Designing a minibinder for Lysobacter type II secretion system protein H

How does a small protein grip a surface that is greasy in one place and charged in the next? This site on Lysobacter type II secretion system protein H sets a helix bearing hydrophobic side chains beside loops and strands rich in polar groups. Covering those groups strips away their water, so a binder has to offer suitable partners in return.

The target sequence: MAVPSLVSTINRNRLSGTANELVASLQYARLEAIKRNASVEVCRSADQSTCSSGSGPWAAWIVVVPDGDGNGTANDSRVLQSFQVKSPVEVRSAVGNGKFTYRPDGFARASDTPRGAFLNTSFDICIATSYPAENLRRVRLISGGRVATDSLDGNGRCS

The starting design, an 87-residue minibinder: SSHKLMAKLLKGYTIDAKDSEKEIVKKMKKHLKNNFVIKHMELIKVKEGMYLLMVTAYPKTDKEEDKRVHPIVLTEKDGKYLLKLLP

In silico complex, binder last:
Amino acid sequence: MAVPSLVSTINRNRLSGTANELVASLQYARLEAIKRNASVEVCRSADQSTCSSGSGPWAAWIVVVPDGDGNGTANDSRVLQSFQVKSPVEVRSAVGNGKFTYRPDGFARASDTPRGAFLNTSFDICIATSYPAENLRRVRLISGGRVATDSLDGNGRCS
Amino acid sequence: SSHKLMAKLLKGYTIDAKDSEKEIVKKMKKHLKNNFVIKHMELIKVKEGMYLLMVTAYPKTDKEEDKRVHPIVLTEKDGKYLLKLLP
Repeated sequence: MAVPSLVSTINRNRLSGTANELVASLQYARLEAIKRNASVEVCRSADQSTCSSGSGPWAAWIVVVPDGDGNGTANDSRVLQSFQVKSPVEVRSAVGNGKFTYRPDGFARASDTPRGAFLNTSFDICIATSYPAENLRRVRLISGGRVATDSLDGNGRCS
Repeated sequence: SSHKLMAKLLKGYTIDAKDSEKEIVKKMKKHLKNNFVIKHMELIKVKEGMYLLMVTAYPKTDKEEDKRVHPIVLTEKDGKYLLKLLP
């Protein structure tokens, strides 16, 4: 076993593992929205408890029911899942404001309305490495529902 | 380049093979910190007498977006780990 192949294998497994966790979270969030007949958000998080707006890297993500148990506290939302992104992996997303919502019909939309255009967005899961050359996984949310993952060569860079 | 700077700093540098994994990481951080901002460092045992050290870092003269993972092989010879940066 050559050491460069080991480096590529380790990093490939990390890229695939994080991409798979994200895909699983998206599918979970969609099914929970349908099951609960309620909106379920997927959002950027810094603390795995609250959504963090902004355009920077995603240190974590959470799956949240915004109107949780309705107990009237300032923190009414309920976190259903969380995932901490582990170095050296980085996650970045094209989604605006660091979140999007699956509605009760199981579709995510670009605007905050029941009849808004279906959301098309993506997540880049990346390690700044040349081992492997395909150092990036792009998870795409297509027409508010379907999820596809591509492997891409980012020239050893994540931005 | 980040690669050239890392290769320069590793040239001729060795680590005592008796050092624990924690001591190896500590010494590598100390050796690199004057020239690199280190975002992550991980030491993986490949086999007896061989480690893979992966350093995510960028030169202090550069920006965070220029960071790279630098894979460094530590191979034991004559009581010391010799360090080789992969291309």

All structures and binding changes here are computer predictions, with nothing measured at the bench. Each variant makes its swaps in the parent, the best binder so far, and is compared with it.

1. What does K4R do in the binder's first helix, where K4 has no lasting contact with the target? Predicted binding is essentially unchanged, so the parent stays. R4 finds no partner either, and exchanging positive residues away from the interface probably matters little.

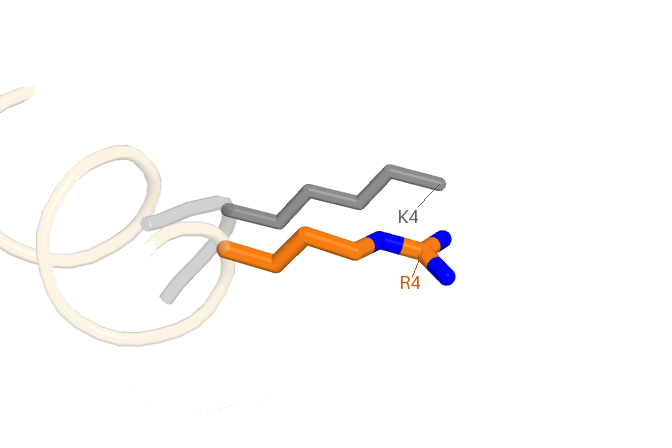
K4R, with the old side chain gray and the new one orange; target residues, blue in these close-ups, are too distant to appear. Here and below, any dashes link polar atoms that lie close in one sampled model; the description keeps to bonds found in a majority of the models.

2. How about M50Q, where the methionine in the binder's second strand only grazes the target's V3? The swap is predicted to boost binding greatly, and this variant becomes the parent. Q50 brushes V3 just as lightly, so the contacts do not explain the gain.

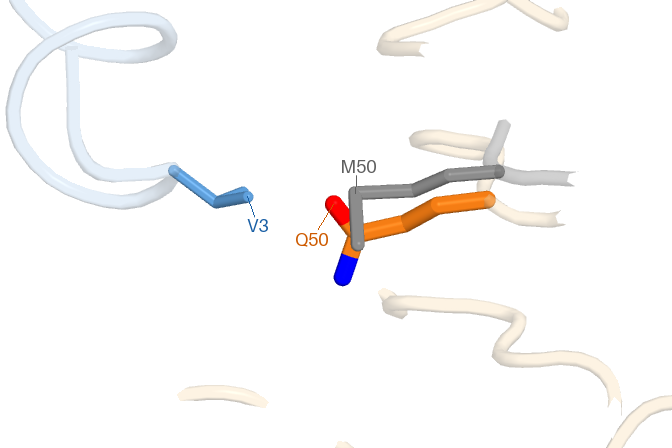
M50Q beside the target's V3.

3. What happens when R68A and V73I come together in the third strand? R68 lies against the target's G156 and hydrogen-bonds to its backbone, near the similarly charged R157, while V73 touches the target's V3. The pair is predicted to diminish binding sharply and is dropped. No reliable binding position emerges. Alanine cannot replace arginine's side-chain hydrogen bond, a possible cause, though this variant cannot separate the swaps.

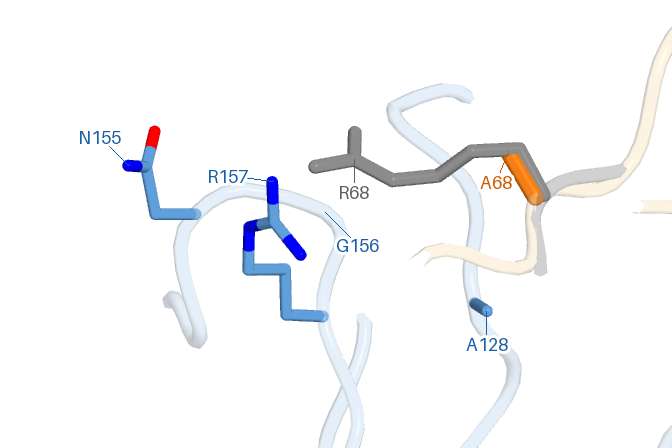
R68A with the target's A128, N155, G156 and R157.

4. What of H40Q with P71K? H40 rests against the target's S87, and P71 against its V7 and Y131. Predicted binding falls steeply, and the parent stands. The variant's placement is uncertain. A charged lysine may sit poorly between hydrophobic neighbours, although losing the histidine could also contribute.

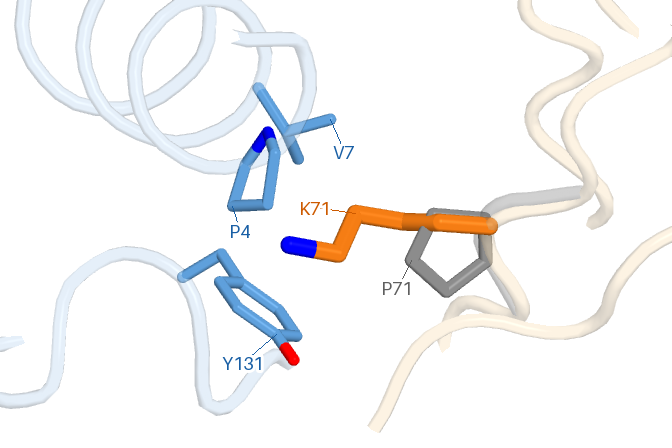
P71K, with the variant laid onto the parent's pose, near the target's P4, V7 and Y131.

5. How do the charge-preserving swaps E42D and K67R fare? E42 forms a salt bridge with the target's R14, and K67 with its E90, close to R92. Together they are predicted to diminish binding greatly, so neither is kept. Both bridges survive and R67 adds a hydrogen bond to the target's S159, but the binder's P71 leaves the target's Y131. Perhaps maintaining the bridges with different side-chain lengths shifts the fit.

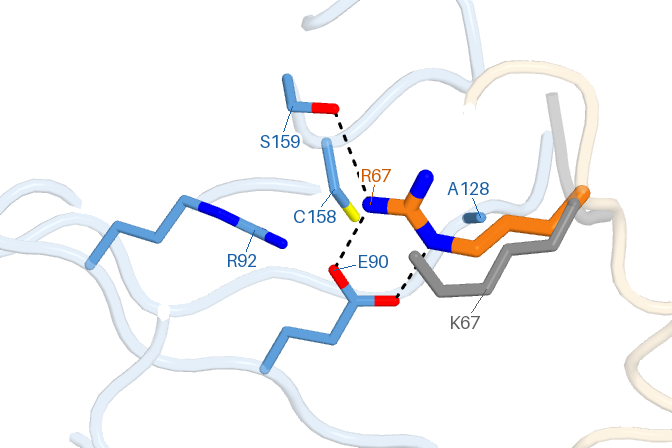
K67R among the target's E90, R92, A128 and S159.

6. What do the aromatic swaps R68F and V69Y bring? R68 touches the target's G156, while V69 shares a backbone hydrogen bond with the target's A128 and leans on its T129. Modelled binding is far weaker, and the variant is set aside. It has no dependable docking position, possibly because adjacent rings crowd a strand that runs so close to the target.

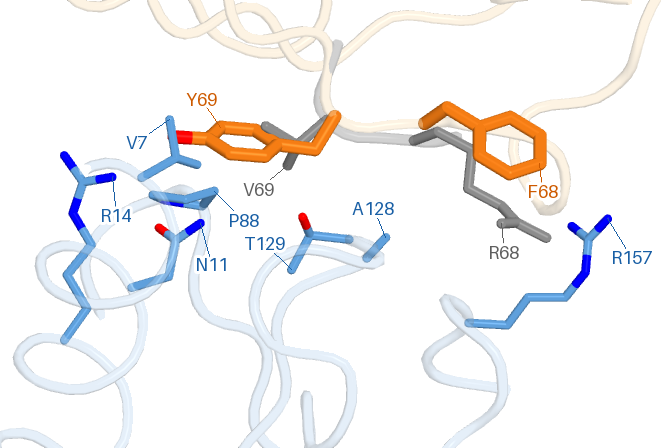
V69Y and R68F, with target residues including N11, A128, T129 and R157.

7. What if H40D and K67Q change the residues facing the target's S87 and E90, respectively? This combination is predicted to diminish binding severely, leaving the parent in place. The binder cannot be placed with confidence. Glutamine cannot form lysine's salt bridge, and aspartate trades a ring for a negative charge, so either swap could be responsible.

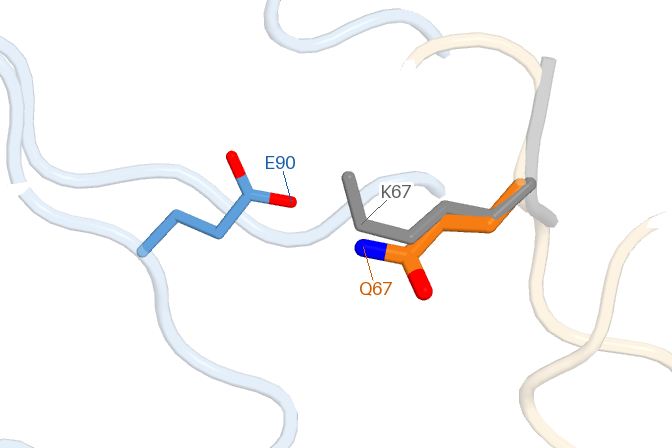
K67Q near the target's E90, with the variant laid onto the parent's pose.

8. What does L86Y do at the binder's tail, where leucine meets the target's P4? Predicted binding drops a long way, and leucine stays. Y86 reaches the target's V3 as well as P4, and the binder's L52 picks up the target's L6, while its P71 parts from the target's Y131. The larger ring may nudge the binder into a poorer fit despite the added contacts.

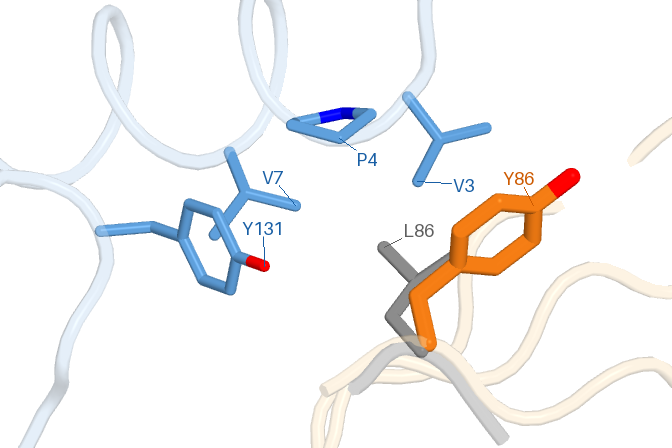
L86Y with the target's V3, P4, V7 and Y131.

9. How does P59A play out, given that this second-strand proline makes no consistent target contact? It is predicted to diminish binding heavily and is discarded. No trustworthy arrangement of the complex appears. Proline restricts the backbone, so it may help shape the nearby binder loop that carries D66 and K67.

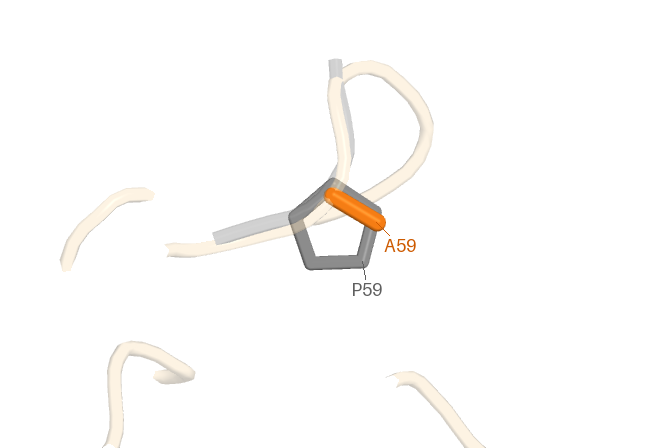
P59A, with no target residue near enough to draw.

10. What follows from V73T, at the valine touching the target's V3? The prediction is for much weaker binding, so the parent remains. T73 still touches V3. Threonine has nearly valine's shape but replaces a methyl with a hydroxyl, which is probably costly against a hydrophobic partner.

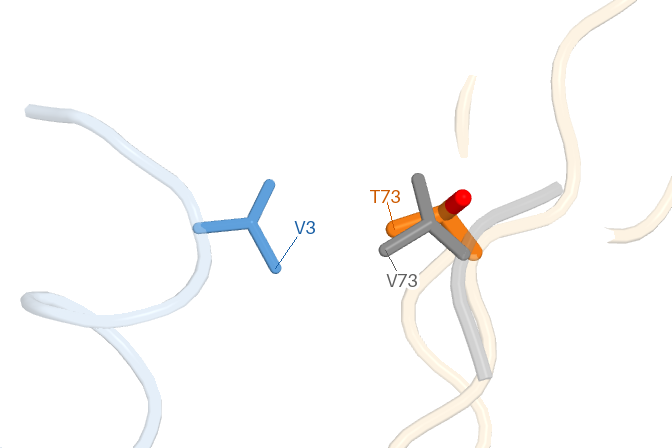
V73T next to the target's V3.

11. What about L32I in the second helix plus Y51K in the second strand, where neither old residue regularly meets the target? The pair is predicted to boost binding, and both swaps enter the parent. The new residues also stay off the interface. An effect on the binder's own fold or surface is plausible, but neither swap can be credited alone.

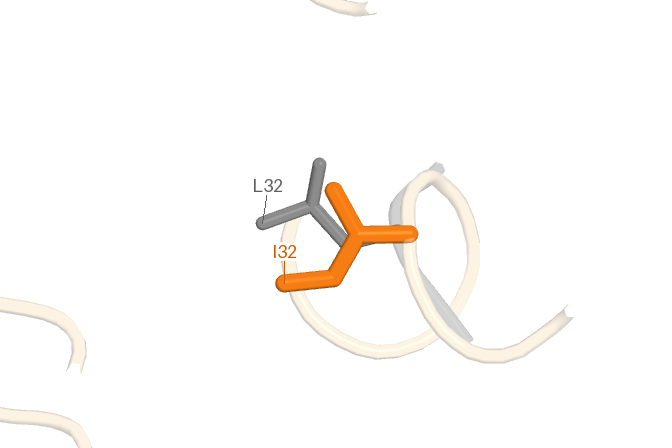
L32I, with no target residue within drawing range.

12. How does M54Y affect the spot where methionine lies against the target's V7? It is predicted to diminish binding substantially and goes no further. Y54 keeps V7 and hydrogen-bonds to the target's N11. Other contacts rearrange: the binder's I44 and P87 settle against the target's I10 and Y131, respectively, its V69 moves from the target's T129 to P88, and its P71 loses Y131. A rigid ring may force adjustments that flexible methionine avoids.

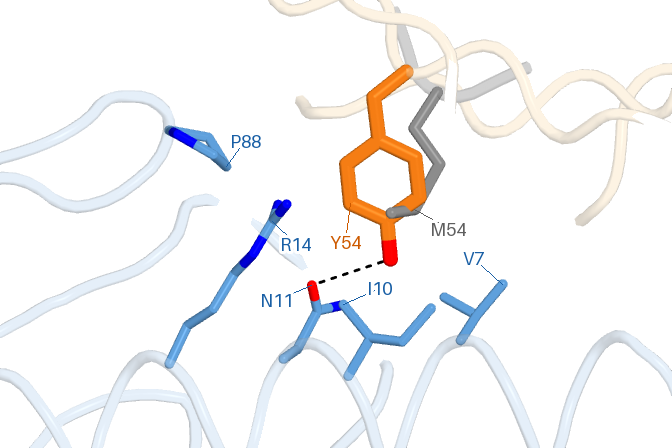
M54Y among the target's V7, I10, N11, R14 and P88.

13. What if L86V shortens the leucine beside the target's P4? Predicted binding holds about level, and the parent keeps leucine. V86 touches the target's Y131 instead, while the binder's P71 loses that contact. Since L86Y also separates P71 from Y131, tyrosine's bulk seems a likelier explanation for that earlier drop than the separation alone.

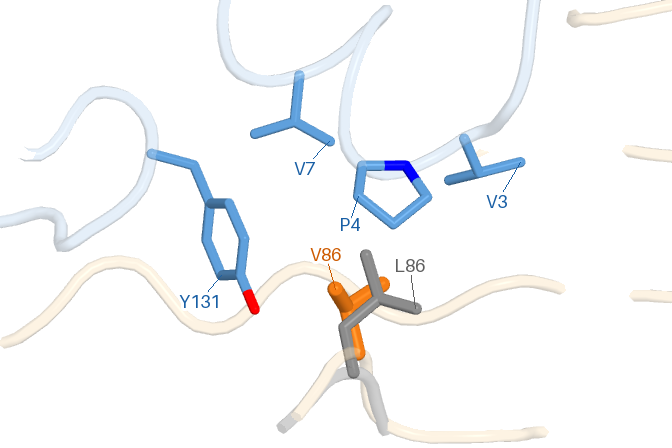
L86V with the target's V3, P4, V7 and Y131.

14. What comes of V69Q, where valine touches the target's A128 and T129 and bonds backbone to backbone with A128? This swap is predicted to boost binding and is carried forward. Q69 preserves the backbone bond and adds hydrogen bonds to the target's N11 and T129, while the binder's H40 gains contact with the target's P88. Glutamine's amide likely satisfies polar groups that valine cannot.

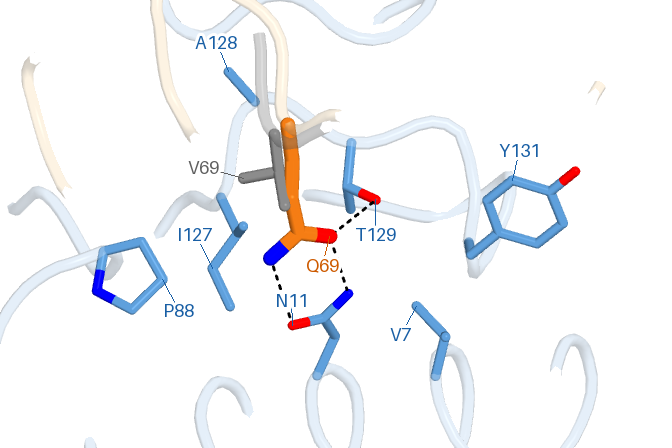
V69Q amid target residues including N11, P88, A128 and T129.

15. What is the effect of E42W on the glutamate paired with the target's R14? Computed binding is greatly diminished, and the swap is rejected. W42 finds no stable partner, and the binder's L86 loses a contact it makes with the target's Y131 in this parent. Losing the salt bridge probably hurts, and tryptophan's bulk may add to the cost.

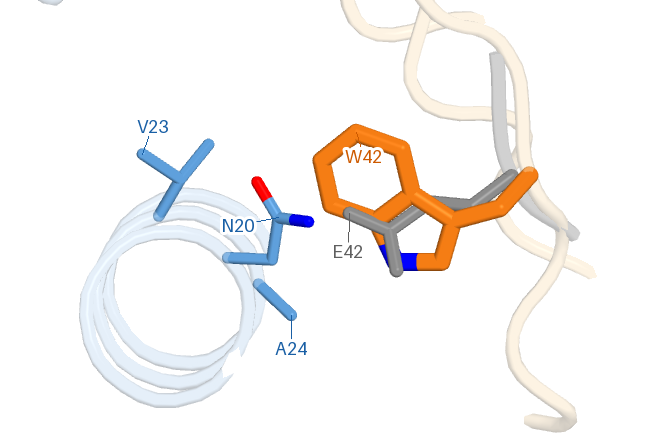
E42W, with the parent laid onto the variant's pose, showing the target's N20, V23 and A24.

16. What does V73I do alone, at the valine facing the target's V3? Predicted binding scarcely moves, so the parent is retained. I73 maintains the contact, apparently because it is still hydrophobic. This points to R68A as the main problem in the third variant, although the parent differs there.

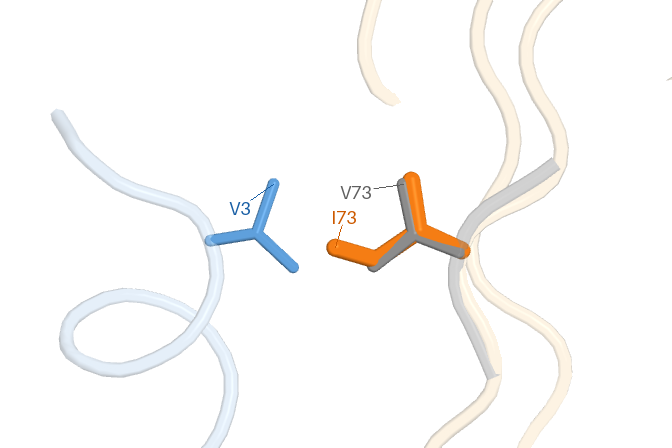
V73I beside the target's V3.

The best design overall is variant 14, which carries L32I, M50Q, Y51K and V69Q. Its interface is confidently modelled, and it is predicted to bind far better than the starting design.

Its sequence: SSHKLMAKLLKGYTIDAKDSEKEIVKKMKKHIKNNFVIKHMELIKVKEGQKLLMVTAYPKTDKEEDKRQHPIVLTEKDGKYLLKLLP

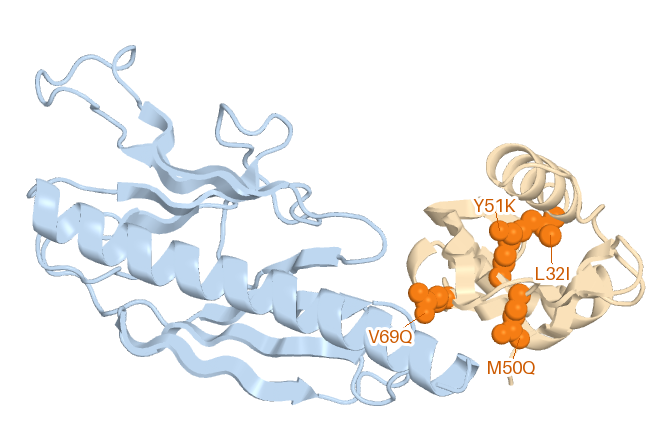
The final complex, with the target pale blue, the binder pale orange and side chains that differ from the start as orange spheres.

So what does this target want? Along its helix, the predictions favor moderately sized hydrophobic side chains: the binder's V46, L52, M54, P71, V73 and L86 cover the target's V3, P4, L6 and V7, with P71 and L86 also reaching its Y131. Isoleucine is tolerated at binder position 73 and valine at 86, whereas threonine at 73 and tyrosine at 54 or 86 are disfavored.

Across the polar region, the predictions favor glutamine at binder position 69, where backbone and side chain both form hydrogen bonds. The best design also pairs its E42, D66 and K67 with the target's R14, R157 and E90, respectively, and keeps H40 against the target's S87 and P88, and R68 against its G156. The case for H40, K67, R68 and P71 rests on paired swaps, and V46, L52 and D66 are untested.

Outside the main contacts, the predictions favor the binder's Q50, P59 and the I32 and K51 pair. At the interface, they favor keeping the existing salt bridges and avoiding new aromatic bulk, even when it adds contacts.